A helical phenylalanine stands out on the binding site of this target, a PepSY domain-containing protein from Alphaproteobacteria. The binder is a 126-residue nanobody.

Target sequence: MTPFDIIARLNAARIHHTITSIRDDALLIDAAVPGERWEIEVFEDGHVEVERYRSDGEIADEAALTDLLARFSDNS

Starting nanobody: QVQLVESGGGPVEAGGSLRLSCAASGRTRGLLLMAWFRQAPGKEREFLSVLLWFNGITSIADSVKGRFTMSRDPAKITVYLQMNGLKPEDTAVYYCAAVKVLEYGYYETEGSYDDWGQGTQVTVSS

Predicted structure:
Amino acid sequence: MTPFDIIARLNAARIHHTITSIRDDALLIDAAVPGERWEIEVFEDGHVEVERYRSDGEIADEAALTDLLARFSDNS
Amino acid sequence: QVQLVESGGGPVEAGGSLRLSCAASGRTRGLLLMAWFRQAPGKEREFLSVLLWFNGITSIADSVKGRFTMSRDPAKITVYLQMNGLKPEDTAVYYCAAVKVLEYGYYETEGSYDDWGQGTQVTVSS
């Protein structure tokens, strides 16, 4: 299945997705469905890697954002 | 910004061939698609072909399939449009376009592309 075929099928299913190029050797298709995010990576040799991220259903407040920023606020 | 410069246009007799080039420069890291469009006088831009930069796979519009092919030279960051069997109705300004991030995969839509070349005129005489 080519990248163009994958895109066509996602569009037919009305699945929101964003397509980018990564590391000059792979295509990333980032697809969203309710409760899940899927990373579909297509490599130059044609193999595909898929990673699914599933929501745990928890909705955090601003303290979680503060924690995130504290963990990575020291950018250099 | 990706800077795009088309070349190779000009006059050609019906049945003839031309090869267009589009050289990309500037901030080319993360380039996703390069595409060819054309615009005849008084008409909207028409999609012709697209190339996935990371592996060189192409898709060609049905209207020109069998006559036009697209290719690339990755070392020169350049794409080509080989046009064979040219007809007077192929007379148009031909544009190169590029994009780094595409939502919904609408690669045939001119609004999906962020960077455009100046265009190169192709004139096919009968």

Numbering runs sequentially along each chain, not by an antibody scheme. At the start, binder Val50, Leu52, Ile57 and Ser59 in CDR2 and Tyr107 in CDR3 surround target Phe4, while the CDR3 backbone hydrogen-bonds to the target strand at His17 and Ile19. Every structure, gain, loss and unchanged result here is computed, not measured. Each trial mutates the template, the best design so far.

## Trial 1

L32I+F54L+Y106W leaves predicted binding about the same, and the template stays. In CDR1, Ile32 adds target Leu27, while the smaller Leu54 in CDR2 gives up Pro3 and Leu27. Trp106 in CDR3 only grazes target Asn11. Gains and losses may cancel.

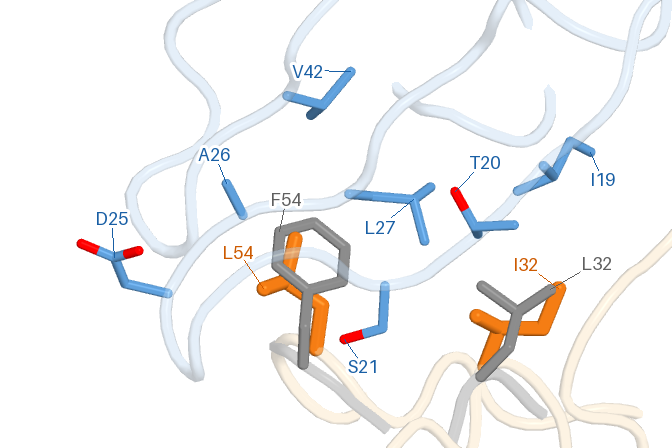
F54L and L32I near target Ile19, Asp25 and Leu27, with old side chains gray, new ones orange and target residues blue. These views use one predicted model apiece and draw its polar contacts as dashes; the text goes by what most predictions agree on, which may be fewer bonds.

## Trial 2

V50L+L102W is predicted to impair binding. The variant cannot be placed reliably. Val50 lies against target Phe4 and Leu102 against target Ile19, so either site may lack room for more bulk.

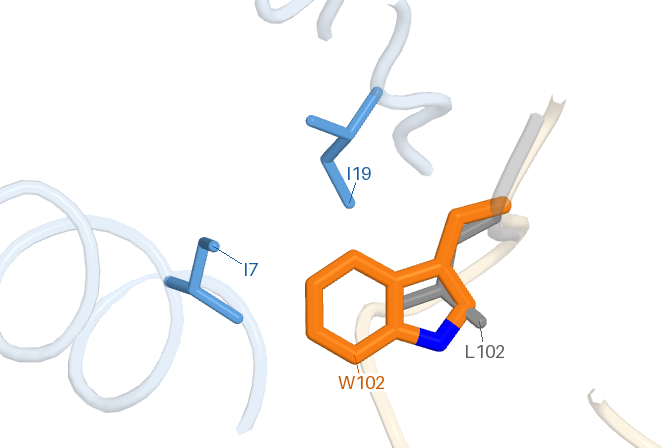
L102W beside target Ile7 and Ile19.

## Trial 3

With L52I+F54I+N55G, all in CDR2, the modelled interaction gets stronger. Ile52 retains target Pro3, Phe4 and Leu27. Ile54 covers less than phenylalanine did but adds target Asp24, and Gly55 remains peripheral. Branched side chains beside a flexible glycine may seat the loop better, though no mutation is isolated. This becomes the template.

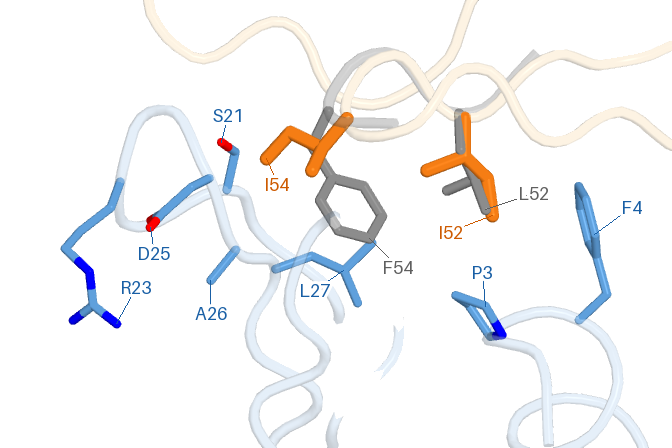
F54I and L52I near target Pro3, Phe4, Asp25 and Leu27.

## Trial 4

G30Q+G105H is expected to be a much weaker binder. Gln30 in CDR1 hardly reaches the target. His105 loses glycine's backbone hydrogen bond to target His17, and neighboring Tyr104 loses its bond to target Asn11, suggesting that a side chain at 105 distorts CDR3.

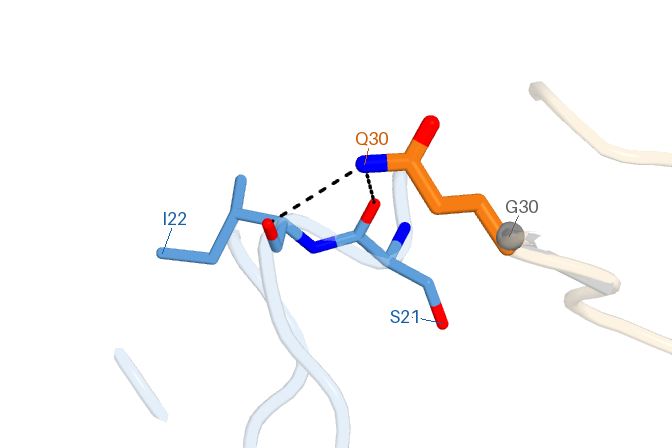
G30Q beside target Ser21 and Ile22.

## Trial 5

The modelled interaction gets much weaker with L32A+G55R+Y107V. Ala32 no longer rests on target Ile19 and Thr20, and Val107 lets go of Phe4. Arg55 reaches target Gly46 and binder Arg29 forms a salt bridge with Asp24, but these apparently cannot replace the lost hydrophobic packing.

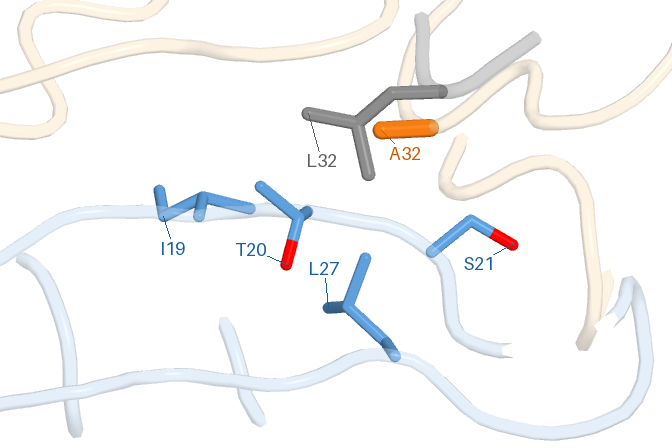
L32A near target Ile19, Thr20, Ser21 and Leu27.

## Trial 6

Y104E+Y107G is predicted to impair binding. Glu104 gains a hydrogen bond to target His16, while the backbone bond to Asn11 shifts to binder Gly105. Gly107 has no ring to lay against target Phe4, which plausibly outweighs the polar gain.

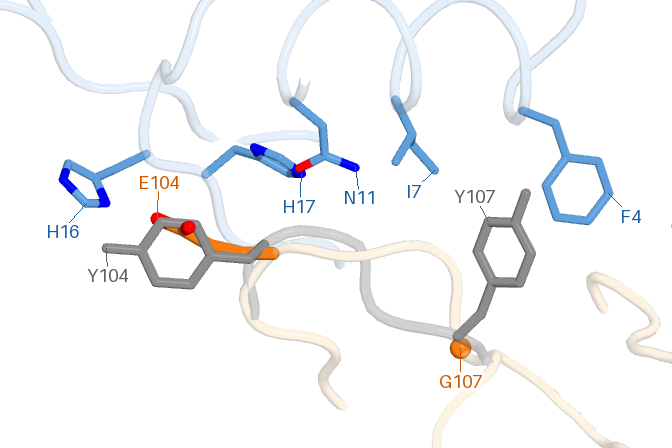
Y104E and Y107G near target Phe4, Asn11 and His16.

## Trial 7

L32D+Y106I gives a much weaker predicted binder. No dependable pose emerges. Tyr106 has little contact to lose, so the likelier cause is a charge replacing Leu32 beside the target's nonpolar Ile19.

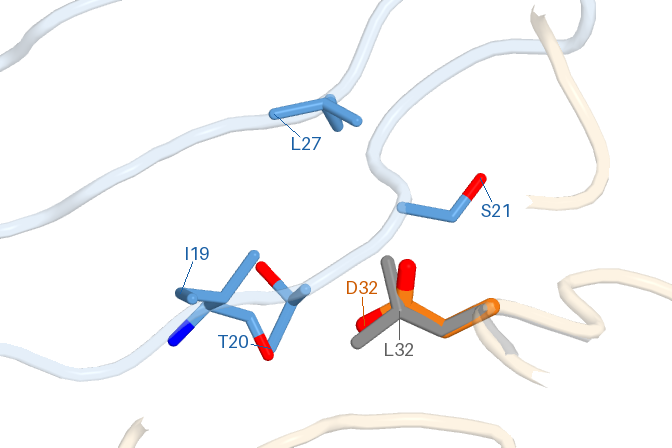
L32D laid onto the template's pose, near target Ile19, Thr20 and Leu27.

## Trial 8

I57A+Y104D is predicted to improve binding. Asp104 keeps tyrosine's backbone bonds and adds hydrogen bonds to target His16 and the His17 backbone, so a short acceptor seems to suit this polar spot. Binder Glu103 gains a bond to Thr18 and Tyr107 reaches target Ile7, while Ala57 eases off Phe4. Both mutations enter the template.

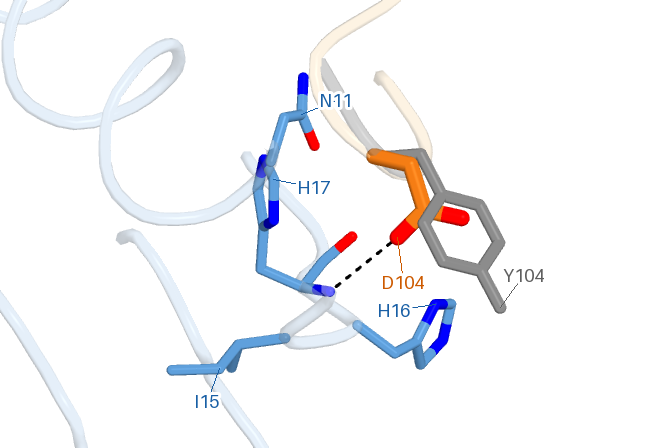
Y104D beside target Asn11, Ile15, His16 and His17.

## Trial 9

With L32K+T58L+V101L, the modelled interaction gets much weaker. Lys32 trades target Ile19 for Ser21, perhaps because its charge avoids the nonpolar surface. Leu101 spreads onto target Thr18 as binder Glu103 loses its hold there. Leu58 stays marginal.

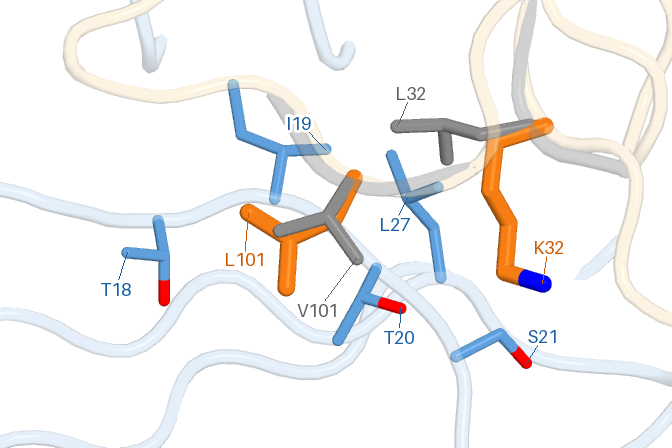
L32K and V101L near target Thr18, Ile19, Thr20 and Ser21.

## Trial 10

G55N+L102V+G105Y is predicted to impair binding severely. The complex is too uncertain to read contacts from. Leu102 and Gly105 both make backbone bonds to the target strand in the template, and changing them may upset that pairing.

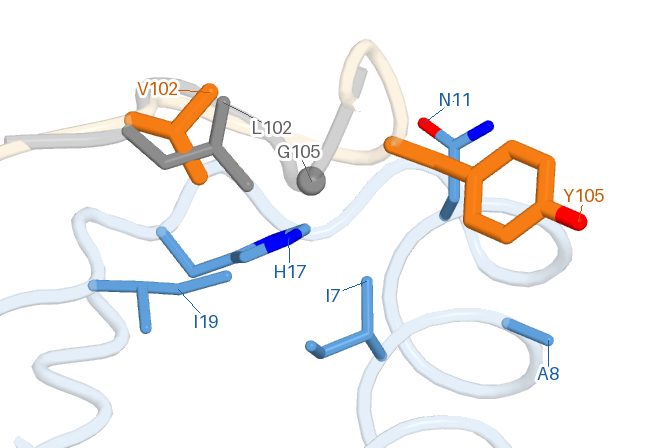
G105Y and L102V near target Asn11, His17 and Ile19.

## Trial 11

V99A+Y106K is expected to be a stronger binder. Neither new CDR3 residue contacts the target steadily. Elsewhere, Ile54 gains target Leu27 and Ala57 settles against Phe4, while Tyr107 leaves Ile7. The contacts offer no clear explanation, and the effect may be indirect. The template takes both mutations.

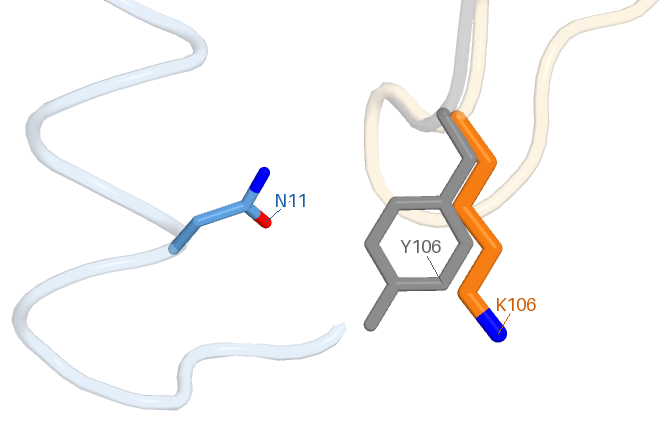
Y106K beside target Asn11.

## Trial 12

E103L+G105Y makes the modelled interaction much weaker. Leu103 still touches target Thr18 but cannot keep glutamate's hydrogen bond. Tyr105 leans on target Asn11, and the backbone bonds from position 105 to His17 and from Asp104 to Asn11 disappear. Packing seems a poor substitute for these bonds.

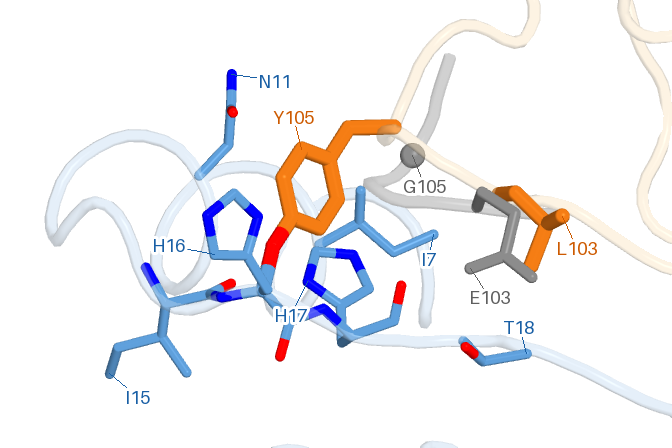
G105Y and E103L near target Asn11, His17 and Thr18.

## Trial 13

L31R+Y107F is predicted to impair binding greatly. Arg31 in CDR1 only brushes target Ser21, as leucine did, and Phe107 keeps Phe4. Binder Ile52 and Ile54 lose target Leu27, but contacts at the mutated positions do not explain so large a drop.

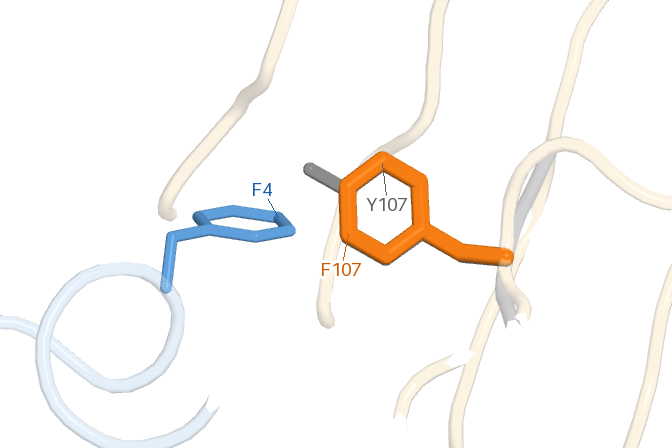
Y107F beside target Phe4.

## Trial 14

The reversions I52L+D104Y are expected to give a much weaker binder. Leu52 touches the same target residues as isoleucine. Tyr104 forfeits aspartate's extra hydrogen bonds to target His16 and the His17 backbone, the more probable cause.

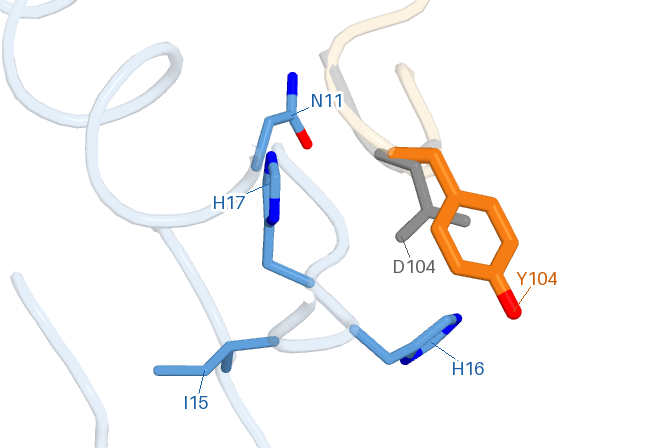
D104Y beside target Asn11, Ile15, His16 and His17.

## Trial 15

The modelled interaction gets weaker with I52L+I54F. Leu52 loses target Leu27, while Phe54 adds target Phe43. Wider coverage brings no net benefit, which suggests that the isoleucine pair fits this surface better.

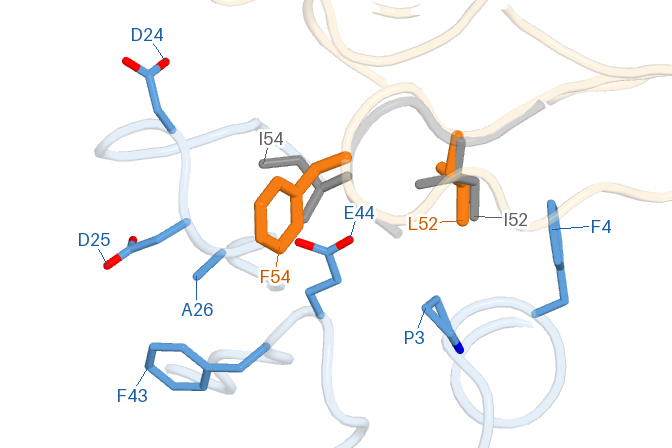
I54F and I52L near target Phe4, Asp25, Phe43 and Glu44.

## Trial 16

L32S+G105S is predicted to impair binding sharply. Ser32 exchanges packing on target Ile19 and Thr20 for hydrogen bonds to Ser21. Ser105 adds a bond to target His17, and binder Arg72 forms a salt bridge with Glu44, but Ile54 loses target Leu27. Polar contacts compete with water and may not repay the lost burial.

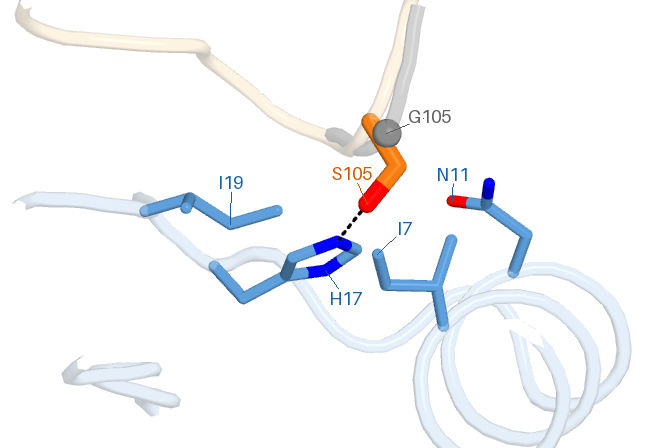
G105S near target Ile7, Asn11, His17 and Ile19.

## Trial 17

L32Y+Y107I is expected to be a far weaker binder. Its placement on the target is unresolved. Tyrosine may be too large for Leu32's spot on target Ile19, and isoleucine may poorly replace the ring against target Phe4.

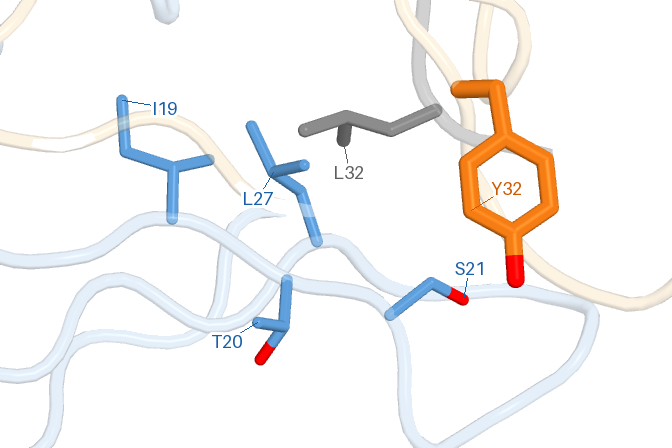
L32Y near target Ile19, Thr20, Ser21 and Leu27.

## Trial 18

With G55R+A57I+L102I, the modelled interaction gets weaker. Ile57 and Ile102 preserve the contacts with target Phe4 and Ile19. Arg55 bonds to the backbone of target Glu44, but binder Ile54 loses Asp25 and Glu44, so arginine may displace its neighbor.

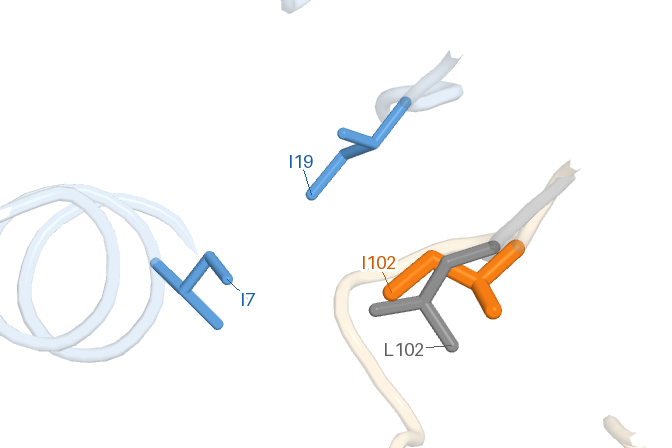
L102I beside target Ile7 and Ile19.

## Trial 19

L32V+I54Y+D104T is predicted to impair binding heavily. The shorter Val32 misses target Ile19, and Tyr54 gives up Leu27 while bonding to Ser21. Thr104 keeps the bond to target His16 but loses the one to Asn11 and the side-chain bond to the His17 backbone. Each loss could contribute.

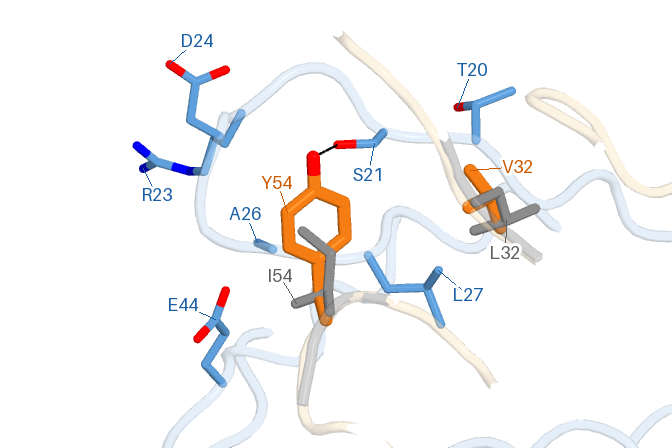
I54Y and L32V near target Thr20, Ser21, Asp24 and Leu27.

## The resulting design

The best design is the template from trial 11, carrying L52I+F54I+N55G+I57A+V99A+Y104D+Y106K. It is expected to be a much stronger binder than the start, and its interface is predicted with confidence.

Final sequence: QVQLVESGGGPVEAGGSLRLSCAASGRTRGLLLMAWFRQAPGKEREFLSVLIWIGGATSIADSVKGRFTMSRDPAKITVYLQMNGLKPEDTAVYYCAAAKVLEDGKYETEGSYDDWGQGTQVTVSS

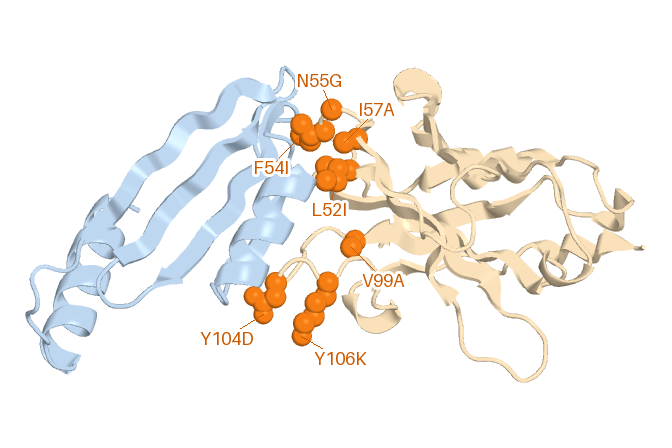
The final complex, with the target pale blue, the binder pale orange and side chains that differ from the start as orange spheres.

## What the target wants

Mutations come in groups here, so preferences at single positions are inferences. Around target Phe4 and Leu27, the predictions favor compact nonpolar side chains: binder Val50, Ile52, Ile54 and Ala57, joined by the ring of Tyr107. Over target Ile19 they favor leucine at binder positions 32 and 102, with isoleucine apparently tolerated at 32.

Near target Asn11 and from His16 to Thr18, they favor a hydrogen-bonded CDR3, with glutamate at 103, a short aspartate at 104 and no side chain at 105. Binder position 106 needs no steady contact.

The predictions disfavor charged, small or aromatic residues at 32, added bulk at 102 or 105, and replacing Tyr107. Designs that gain salt bridges elsewhere while giving up the packing on target Ile19 are still modelled as much weaker.